The target was a halobacterial output domain-containing protein from Natrialbaceae, with this sequence: MATEHHRNDIGGNSSTDEQTYVFSPEKAPSLAVVEAVASASETDPTAIPPLYDAIEPDALDATFESASSQPGATRRVSFSYDGFDVTVDGGPAVTVTLE

The starting binder was a nanobody, numbered sequentially along its chain: QVQLQESGGGLVQPGGSLRLSCAASGFTSGKTALSWVRQAPGEGREWVSWINEDSGSTYYADSVKGRFTIARDNVKNTLYLLMDSLKSDDTAVYYCAKLVFPTRGGPGKIYWGQGTQVTVSS

Structure prediction before any mutation:
Amino acid sequence: MATEHHRNDIGGNSSTDEQTYVFSPEKAPSLAVVEAVASASETDPTAIPPLYDAIEPDALDATFESASSQPGATRRVSFSYDGFDVTVDGGPAVTVTLE
Amino acid sequence: QVQLQESGGGLVQPGGSLRLSCAASGFTSGKTALSWVRQAPGEGREWVSWINEDSGSTYYADSVKGRFTIARDNVKNTLYLLMDSLKSDDTAVYYCAKLVFPTRGGPGKIYWGQGTQVTVSS
């Protein structure tokens, strides 16, 4: 099915096309995104474009603060960065999916 | 090599209870967490609960808080999910997963079990 988007929310441990990175819940989402993109590109984090060119990092981090704890709040943010479609999911971990 | 095997799923009526078990083996280094993840028909996987192995701190999805309890038995190397007050919306395949976070702060790894089916229906 061309609409099997649900399969990409949390990656498996198999060698799939999707790239999902899981970070501890205290990791800042902005930092998690940079580390995930650097890892996927096999590039030094200091050599990839600044995150603020794609999204305001403090605003991204504020969206996922545990203090917000709002059940209906958007816990998923998607944006383009360094040639990737980036999706950040909150919850018990900071999950970054790159497409 | 990490191996995870779930058991305890089955058919239960609404309001019923189940206990899921996950036998875990294999060595990993770094900070680790053990977790339950579920996948309902036609949906993506979602985190249900997890426990940080270092601190014992626990987390629950809002949809299961007060109904589900995660517990770990270090003697048996077994992770449990005690599920009470089950609803039809809890119908899913439940996976045990081990998350390993490197001490240097890079991205982690997830090791998955094969899943156990929980079906809540009359």
């Amino acid at each position: 099915m061309a609409t099997e988007h649900h399969r990409n929310d949390i990656g498996g441990n198999s060698s799939t096309d999707e790239q999902t990175y899981v970070f501890s819940p205290e990791k800042a989402p902005s930092l998690a995104v940079v580390e995930a993109v650097a890892s996927a590109s096999e590039t030094d984090p200091t050599a990839i474009p600044p995150l603020y060119d794609a999204i305001e990092p403090d605003a991204l981090d504020a969206t996922f603060e545990s203090a917000s704890s709002q059940p209906g709040a958007t816990r998923r943010v998607s944006f383009s960065y360094d040639g990737f479609d980036v999706t950040v999911d909150g919850g018990p971990a900071v999950t970054v999916t790159l497409e | 090599q990490v191996q995870l095997q779930e058991s305890g799923g089955g058919l239960v009526q609404p309001g019923g209870s189940l206990r899921l078990s996950c036998a875990a083996s294999g060595f990993t280094s770094g900070k680790t967490a053990l977790s339950w993840v579920r996948q309902a028909p036609g949906e993506g996987r979602e985190w249900v609960s997890w426990i940080n192995e270092d601190s014992g701190s626990t987390y629950y999805a809002d949809s299961v808080k007060g109904r589900f309890t995660i517990a770990r038995d270090n003697v048996k190397n077994t992770l449990y999910l005690l599920m009470d007050s089950l609803k039809s919306d809890d119908t899913a395949v439940y996976y045990c997963a081990k998350l390993v976070f490197p001490t240097r702060g890079g991205p982690g790894k997830i090791y998955w079990g094969q899943g156990t089916q929980v079906t809540v229906s009359s």

All structures and binding effects described here were inferred by computation rather than observed in an experiment.

The first step, W50L with F101Y, strengthened predicted binding to the target. In the binder's CDR2, Trp50 had rested against the target's Pro25, Pro92 and Ala93, and the smaller leucine kept both prolines. In CDR3, Tyr101 held the target's Phe23 and Ser24 as Phe101 had, but lost Val22. The pose shifted, bringing framework Trp47 against the target's Val22 and Ala93 and letting binder Asn52 hydrogen-bond to target Glu26. Neither substitution could take the credit from this step alone, and the pair became the baseline, the best design so far.

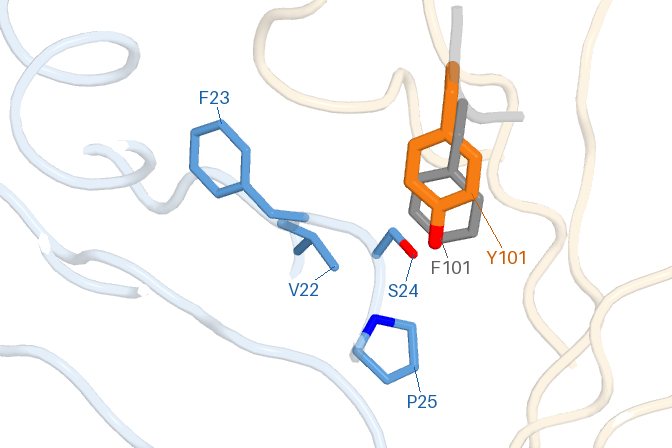
F101Y is shown with the old side chain in gray, the new one in orange, and target Val22, Phe23, Ser24 and Pro25 in blue. Dashes in these pictures mark polar contacts in a single prediction; only those that persist from model to model count as bonds in the text.

The I110G form of the binder was predicted to grip the target far less tightly. Ile110, in CDR3, had lain against the target's Ile10 and Val22, and with glycine there the binder had no reliable placement. Removing the side chain probably emptied a hydrophobic contact and may also have loosened the loop. Isoleucine stayed.

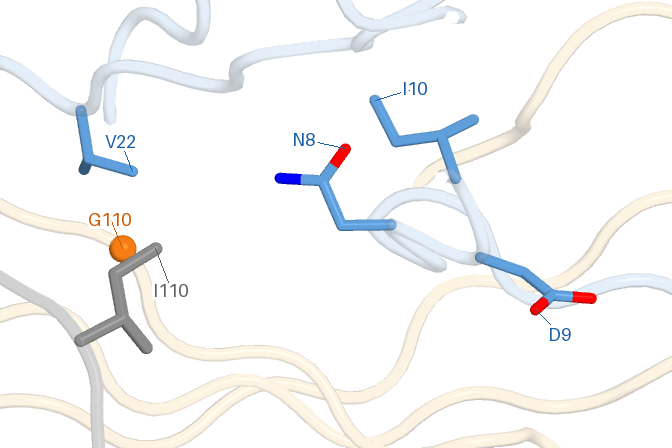
I110G is shown beside target Asn8, Asp9, Ile10 and Val22.

If Y59M and L99S were made together, binding would probably be severely compromised. Tyr59, in CDR2, had covered the target's Pro25 and Pro92 and hydrogen-bonded to Glu26, while Leu99 in CDR3 had met target Val22. Methionine lacks the ring and hydroxyl, and serine offers little nonpolar surface, so either loss could have mattered. No convincing complex emerged, and both were dropped.

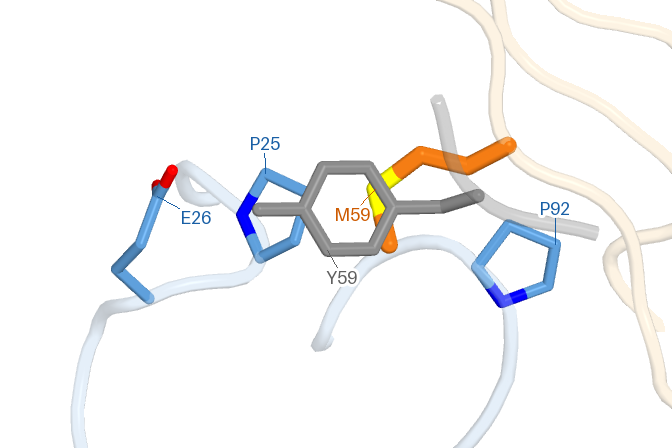
Y59M is shown with target Pro25, Glu26 and Pro92.

I110L greatly weakened modelled binding. Leucine is as large and about as hydrophobic as the isoleucine that had touched target Ile10 and Val22, yet the variant found no dependable pose. Taken with the glycine result, this suggested that the position needed isoleucine's particular shape, which branches next to the backbone. The baseline stood.

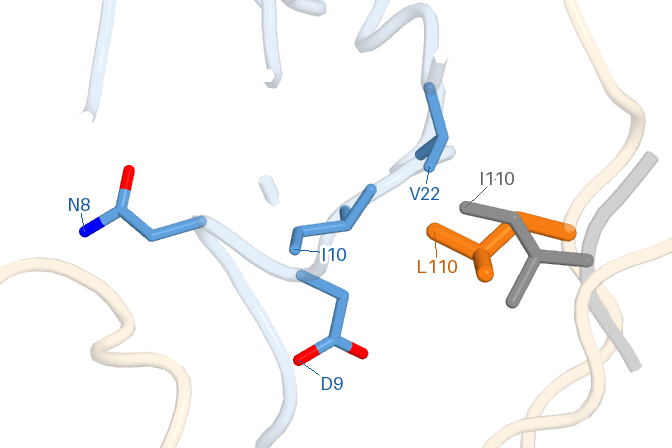
I110L appears alongside target Asn8, Asp9, Ile10 and Val22.

The G105H form gripped the target less tightly in the prediction. Gly105, in CDR3, had only grazed the target's Lys27 and Glu35, and histidine found no lasting partner. As the pose moved, binder Pro102 reached target Phe23, but Gly106 lost its backbone hydrogen bond to target Glu35, and Pro107 left target Phe23 and Ser39. The cost seemed to fall on these neighbours in the loop, and glycine was kept.

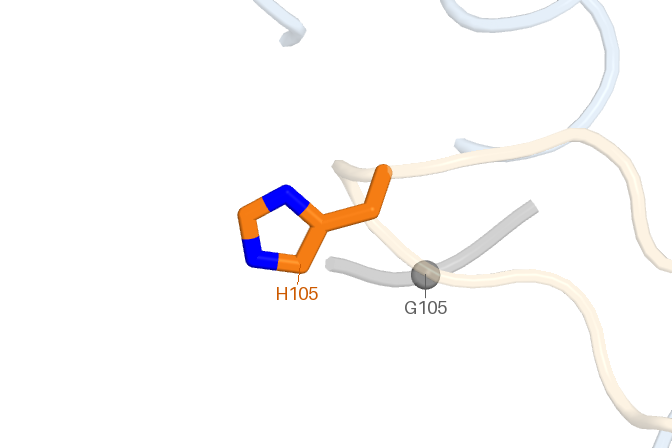
G105H is shown with the old binder laid onto the new pose and no target residue close enough to draw.

With G105D, binding would likely be compromised as well. Aspartate made no stable target contact, and the pose shifted again. Binder Pro102 gained target Phe23 as Pro107 lost it, and the hydrogen bonds from binder Asn52 to target Glu26 and binder Gly106 to target Glu35 disappeared. Similar damage from two such different side chains suggested that the loop relied on glycine's backbone freedom. The baseline was retained.

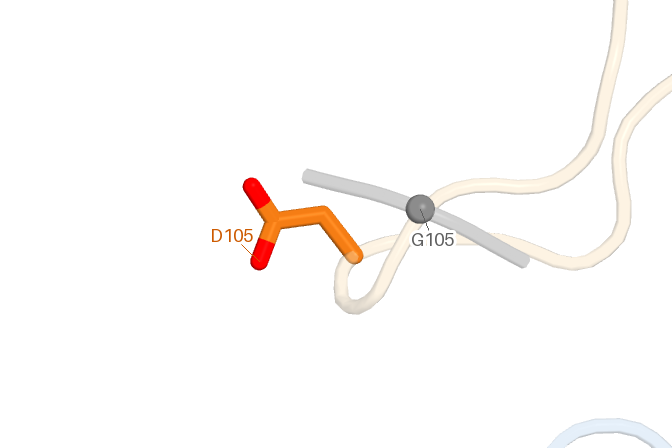
G105D is shown with the old binder laid onto the new pose, without any target residue near enough to include.

Y59D with G108F sharply weakened predicted binding, leaving no trustworthy pose. Aspartate removed the ring that had covered target Pro25 and Pro92 and put a negative charge where tyrosine had bonded to target Glu26. Phenylalanine added bulk where Gly108, in CDR3, had formed a backbone-to-backbone hydrogen bond with target Val22. Lost packing, repulsion and crowding were all plausible but could not be separated. Neither substitution was kept.

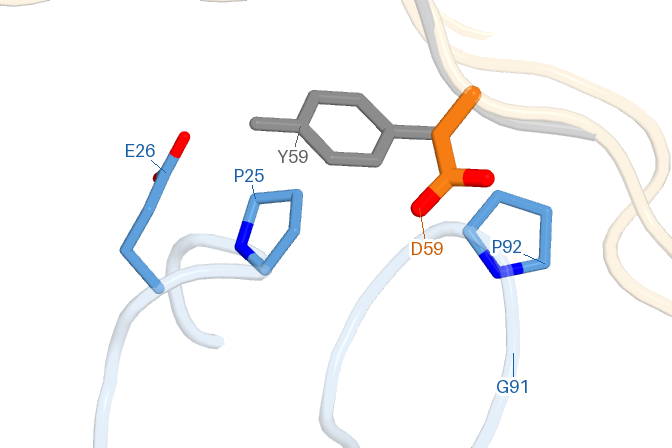
Y59D is shown with target Pro25, Glu26, Gly91 and Pro92, the variant laid onto the earlier design's pose.

The Y101F form was computed to grip the target more tightly. Both rings lay against the target's Phe23 and Ser24, and the accompanying shift in pose actually cost binder Asn52 its hydrogen bond to target Glu26, so the contacts did not explain the gain. Perhaps the tyrosine hydroxyl was poorly accommodated there. This reversion became the baseline. It differed from the start only by W50L, which identified leucine as the useful half of the first step.

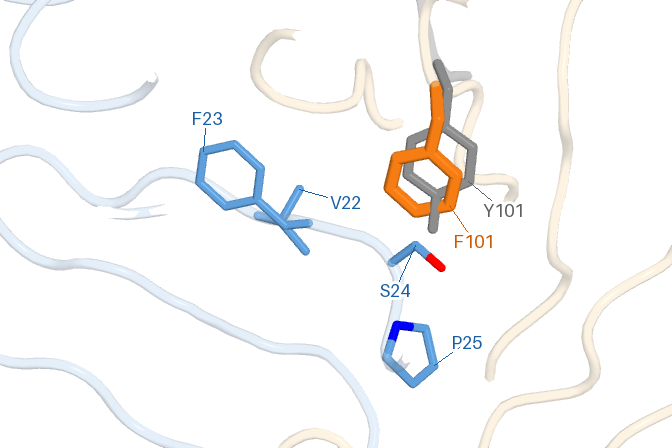
Y101F is shown against target Val22, Phe23, Ser24 and Pro25.

If G108A were made, binding would probably be improved. Alanine preserved the main-chain hydrogen bond with Val22, on a target strand, and binder Asn52 regained its bond to target Glu26. Because alanine permits fewer backbone conformations than glycine, its methyl group may have steadied CDR3 in a shape suited to that pairing while adding little bulk. G108A joined the baseline.

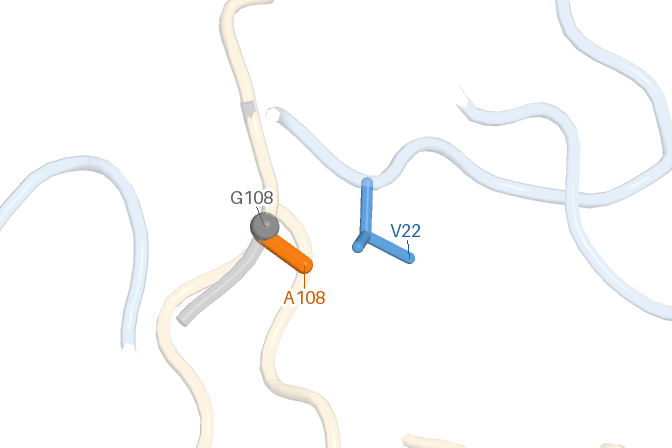
G108A is shown next to target Val22.

K109V left predicted binding essentially unchanged. Lys109, in CDR3, had leaned on the target's His5, which the shorter valine only brushed, and the bond from binder Asn52 to target Glu26 was lost again. Neither interaction appeared decisive, nor did the lysine's charge. With nothing gained, the baseline kept lysine.

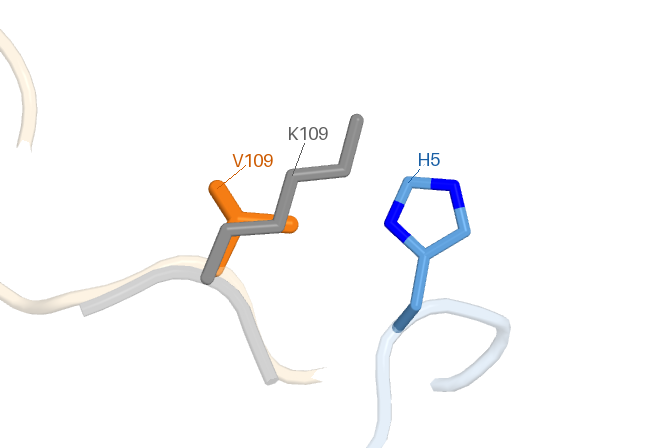
K109V is shown with target His5.

The T103P form was expected to grip the target about as tightly as the baseline. Neither threonine nor proline at this CDR3 position made a persistent target contact. Proline restricts the backbone and removes an amide hydrogen, so this part of the loop apparently tolerated both changes. The substitution was not carried forward.

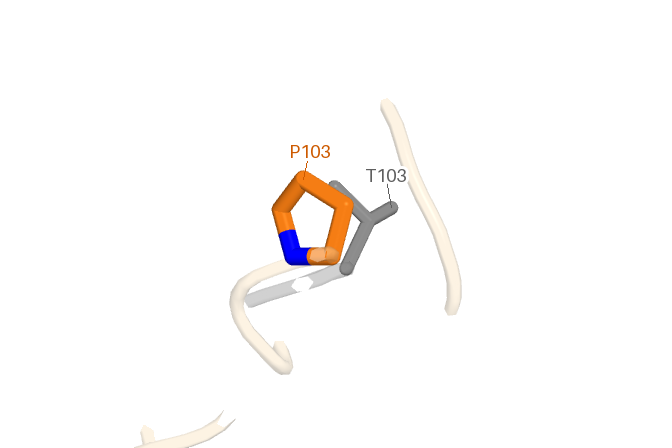
T103P is shown with no target residue close enough to draw.

Were Y59A and A108F made together, binding would probably be badly compromised. Alanine could not supply Tyr59's contacts with target Pro25, Glu26 and Pro92, and a phenyl ring at binder position 108 might have obstructed the close backbone approach to target Val22. The variant had no credible placement and was set aside. Once again Phe108 had arrived with a change at position 59, so its own cost remained unknown.

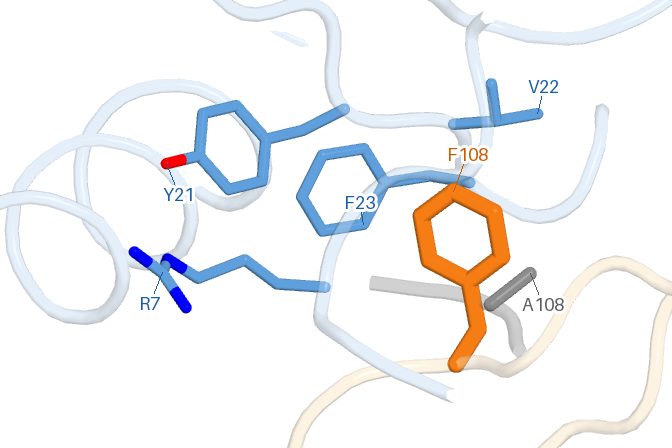
A108F is shown with target Arg7, Tyr21, Val22 and Phe23, the variant laid onto the earlier design's pose.

L50S greatly weakened computed binding. Leu50 had spanned the target's Pro25 and Pro92, and with serine no well-defined complex was predicted. Proline rings present nonpolar surfaces that a short, polar side chain covers poorly. Since leucine had also outperformed tryptophan, this CDR2 position seemed to suit a hydrophobic residue of moderate size. Leucine remained.

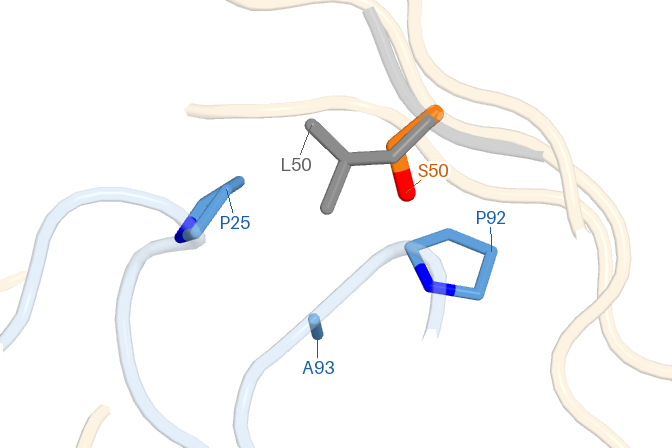
L50S is shown with target Pro25, Pro92 and Ala93, the variant superimposed on the earlier design's pose.

The G106F form held the target far less tightly in the model. Gly106, in CDR3, had hydrogen-bonded through its backbone to Glu35 on a target helix, whereas the variant could not be placed with confidence. A large side chain may have prevented that close approach or disfavored the local turn. The baseline did not change.

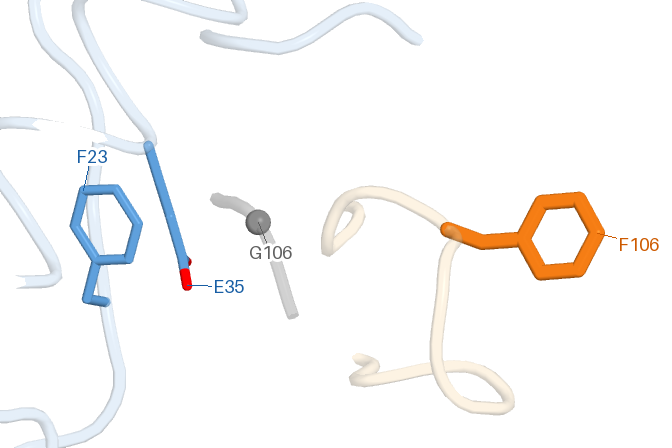
G106F is shown with target Phe23 and Glu35, the variant laid onto the earlier design's pose.

If G106E were made instead, binding would probably be severely compromised too. No reliable pose remained to show the backbone bond to target Glu35. Repulsion between the two glutamates might have contributed, but uncharged phenylalanine had also fared badly. The simpler inference was that the position needed glycine's small size or flexibility, and glycine stayed.

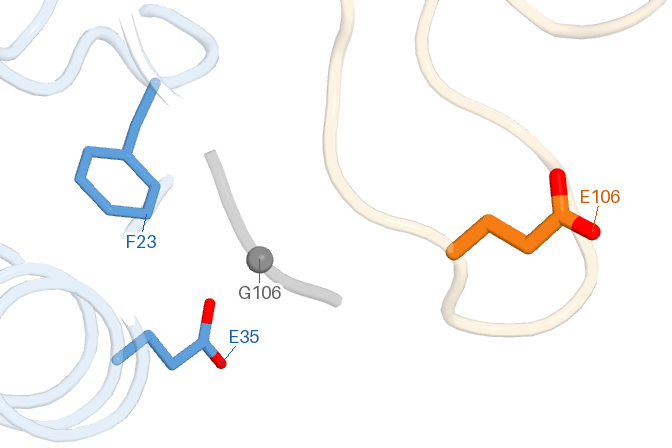
G106E appears with target Phe23 and Glu35, the variant superimposed on the earlier design's pose.

L99Y weakened predicted binding by a wide margin and left the pose uncertain. In this baseline Leu99 had made only glancing contact with target Val22, too little to explain such a loss. A larger, more polar ring near the base of CDR3 may have disturbed the loop or crowded the interface. The substitution was discarded.

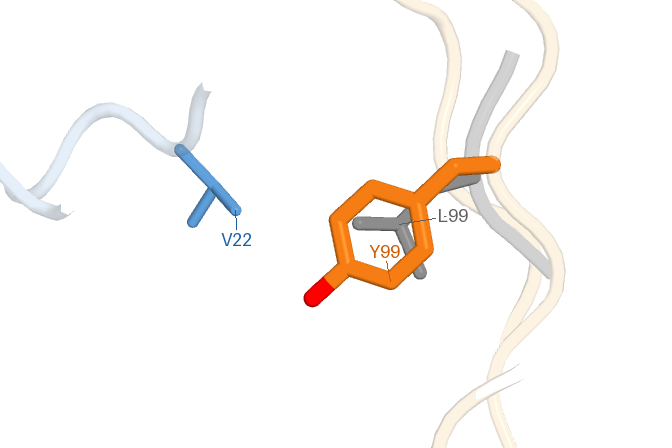
L99Y is shown near target Val22, the variant laid onto the earlier design's pose.

The Y111S form was predicted to grip the target about as tightly as before. Neither tyrosine nor serine at this CDR3 position engaged the target consistently, which probably explained why a whole ring could be spared immediately beside the sensitive binder residue Ile110. The baseline kept tyrosine.

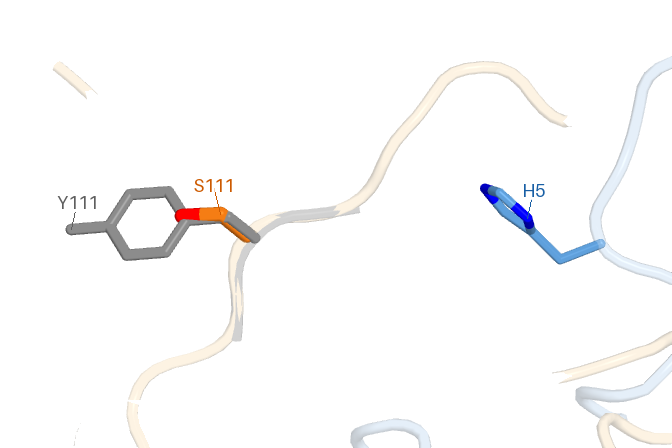
Y111S is shown with target His5.

If L50S and N52E were combined, binding would likely be gravely compromised. Serine removed the side chain that had met target Pro25 and Pro92, while glutamate put a like charge where Asn52, in CDR2, had hydrogen-bonded to target Glu26. No convincing pose resulted. L50S alone had already been very damaging, so the step said little about N52E, and neither was adopted.

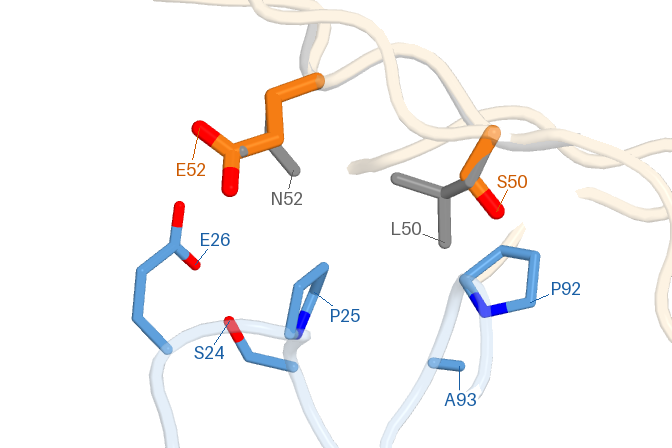
N52E and L50S are shown with target Ser24, Pro25, Glu26, Pro92 and Ala93, the variant laid onto the earlier design's pose.

The best design overall carried W50L and G108A. It was predicted to bind far better than the start, with a confidently modelled interface, and had this sequence: QVQLQESGGGLVQPGGSLRLSCAASGFTSGKTALSWVRQAPGEGREWVSLINEDSGSTYYADSVKGRFTIARDNVKNTLYLLMDSLKSDDTAVYYCAKLVFPTRGGPAKIYWGQGTQVTVSS

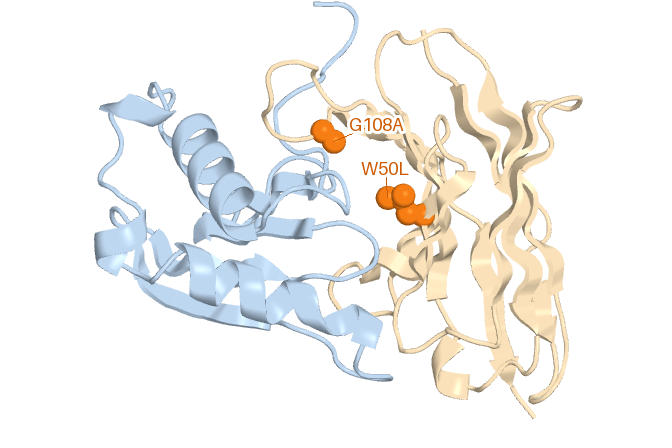
The whole final complex is shown with the target in pale blue, the binder in pale orange, and the side chains that differ from the start as orange spheres.

Around the target's Pro25 and Pro92, the predictions favored a well-fitted nonpolar surface. Binder position 50 did best with leucine, ahead of both bulky tryptophan and small, polar serine. Tyr59 offered a ring for the prolines and a hydrogen bond to target Glu26, and every variant lacking it fared badly, although each carried a second substitution. Framework Trp47 and Ala61 also met target Pro92. Binder Asn52 added another bond to target Glu26, but that bond came and went without consistently tracking the outcome.

Along the target's Tyr21 to Ser24, the predictions favored a CDR3 with phenylalanine over tyrosine at 101, isoleucine at 110, leucine at 99, and alanine over glycine at 108, where the backbone paired with target Val22. Binder Pro107, never varied, lay against target Tyr21, Phe23 and Ser39. Glycine was preferred at binder positions 105 and 106, apparently allowing the backbone to reach target Glu35, while positions 103, 109 and 111 each tolerated the one substitution tried. The changes to avoid, by these predictions, were adding side chains to that glycine pair, stripping the hydrophobic side chains at 50 or 110, putting a bulky ring at 99, and treating leucine as interchangeable with Ile110.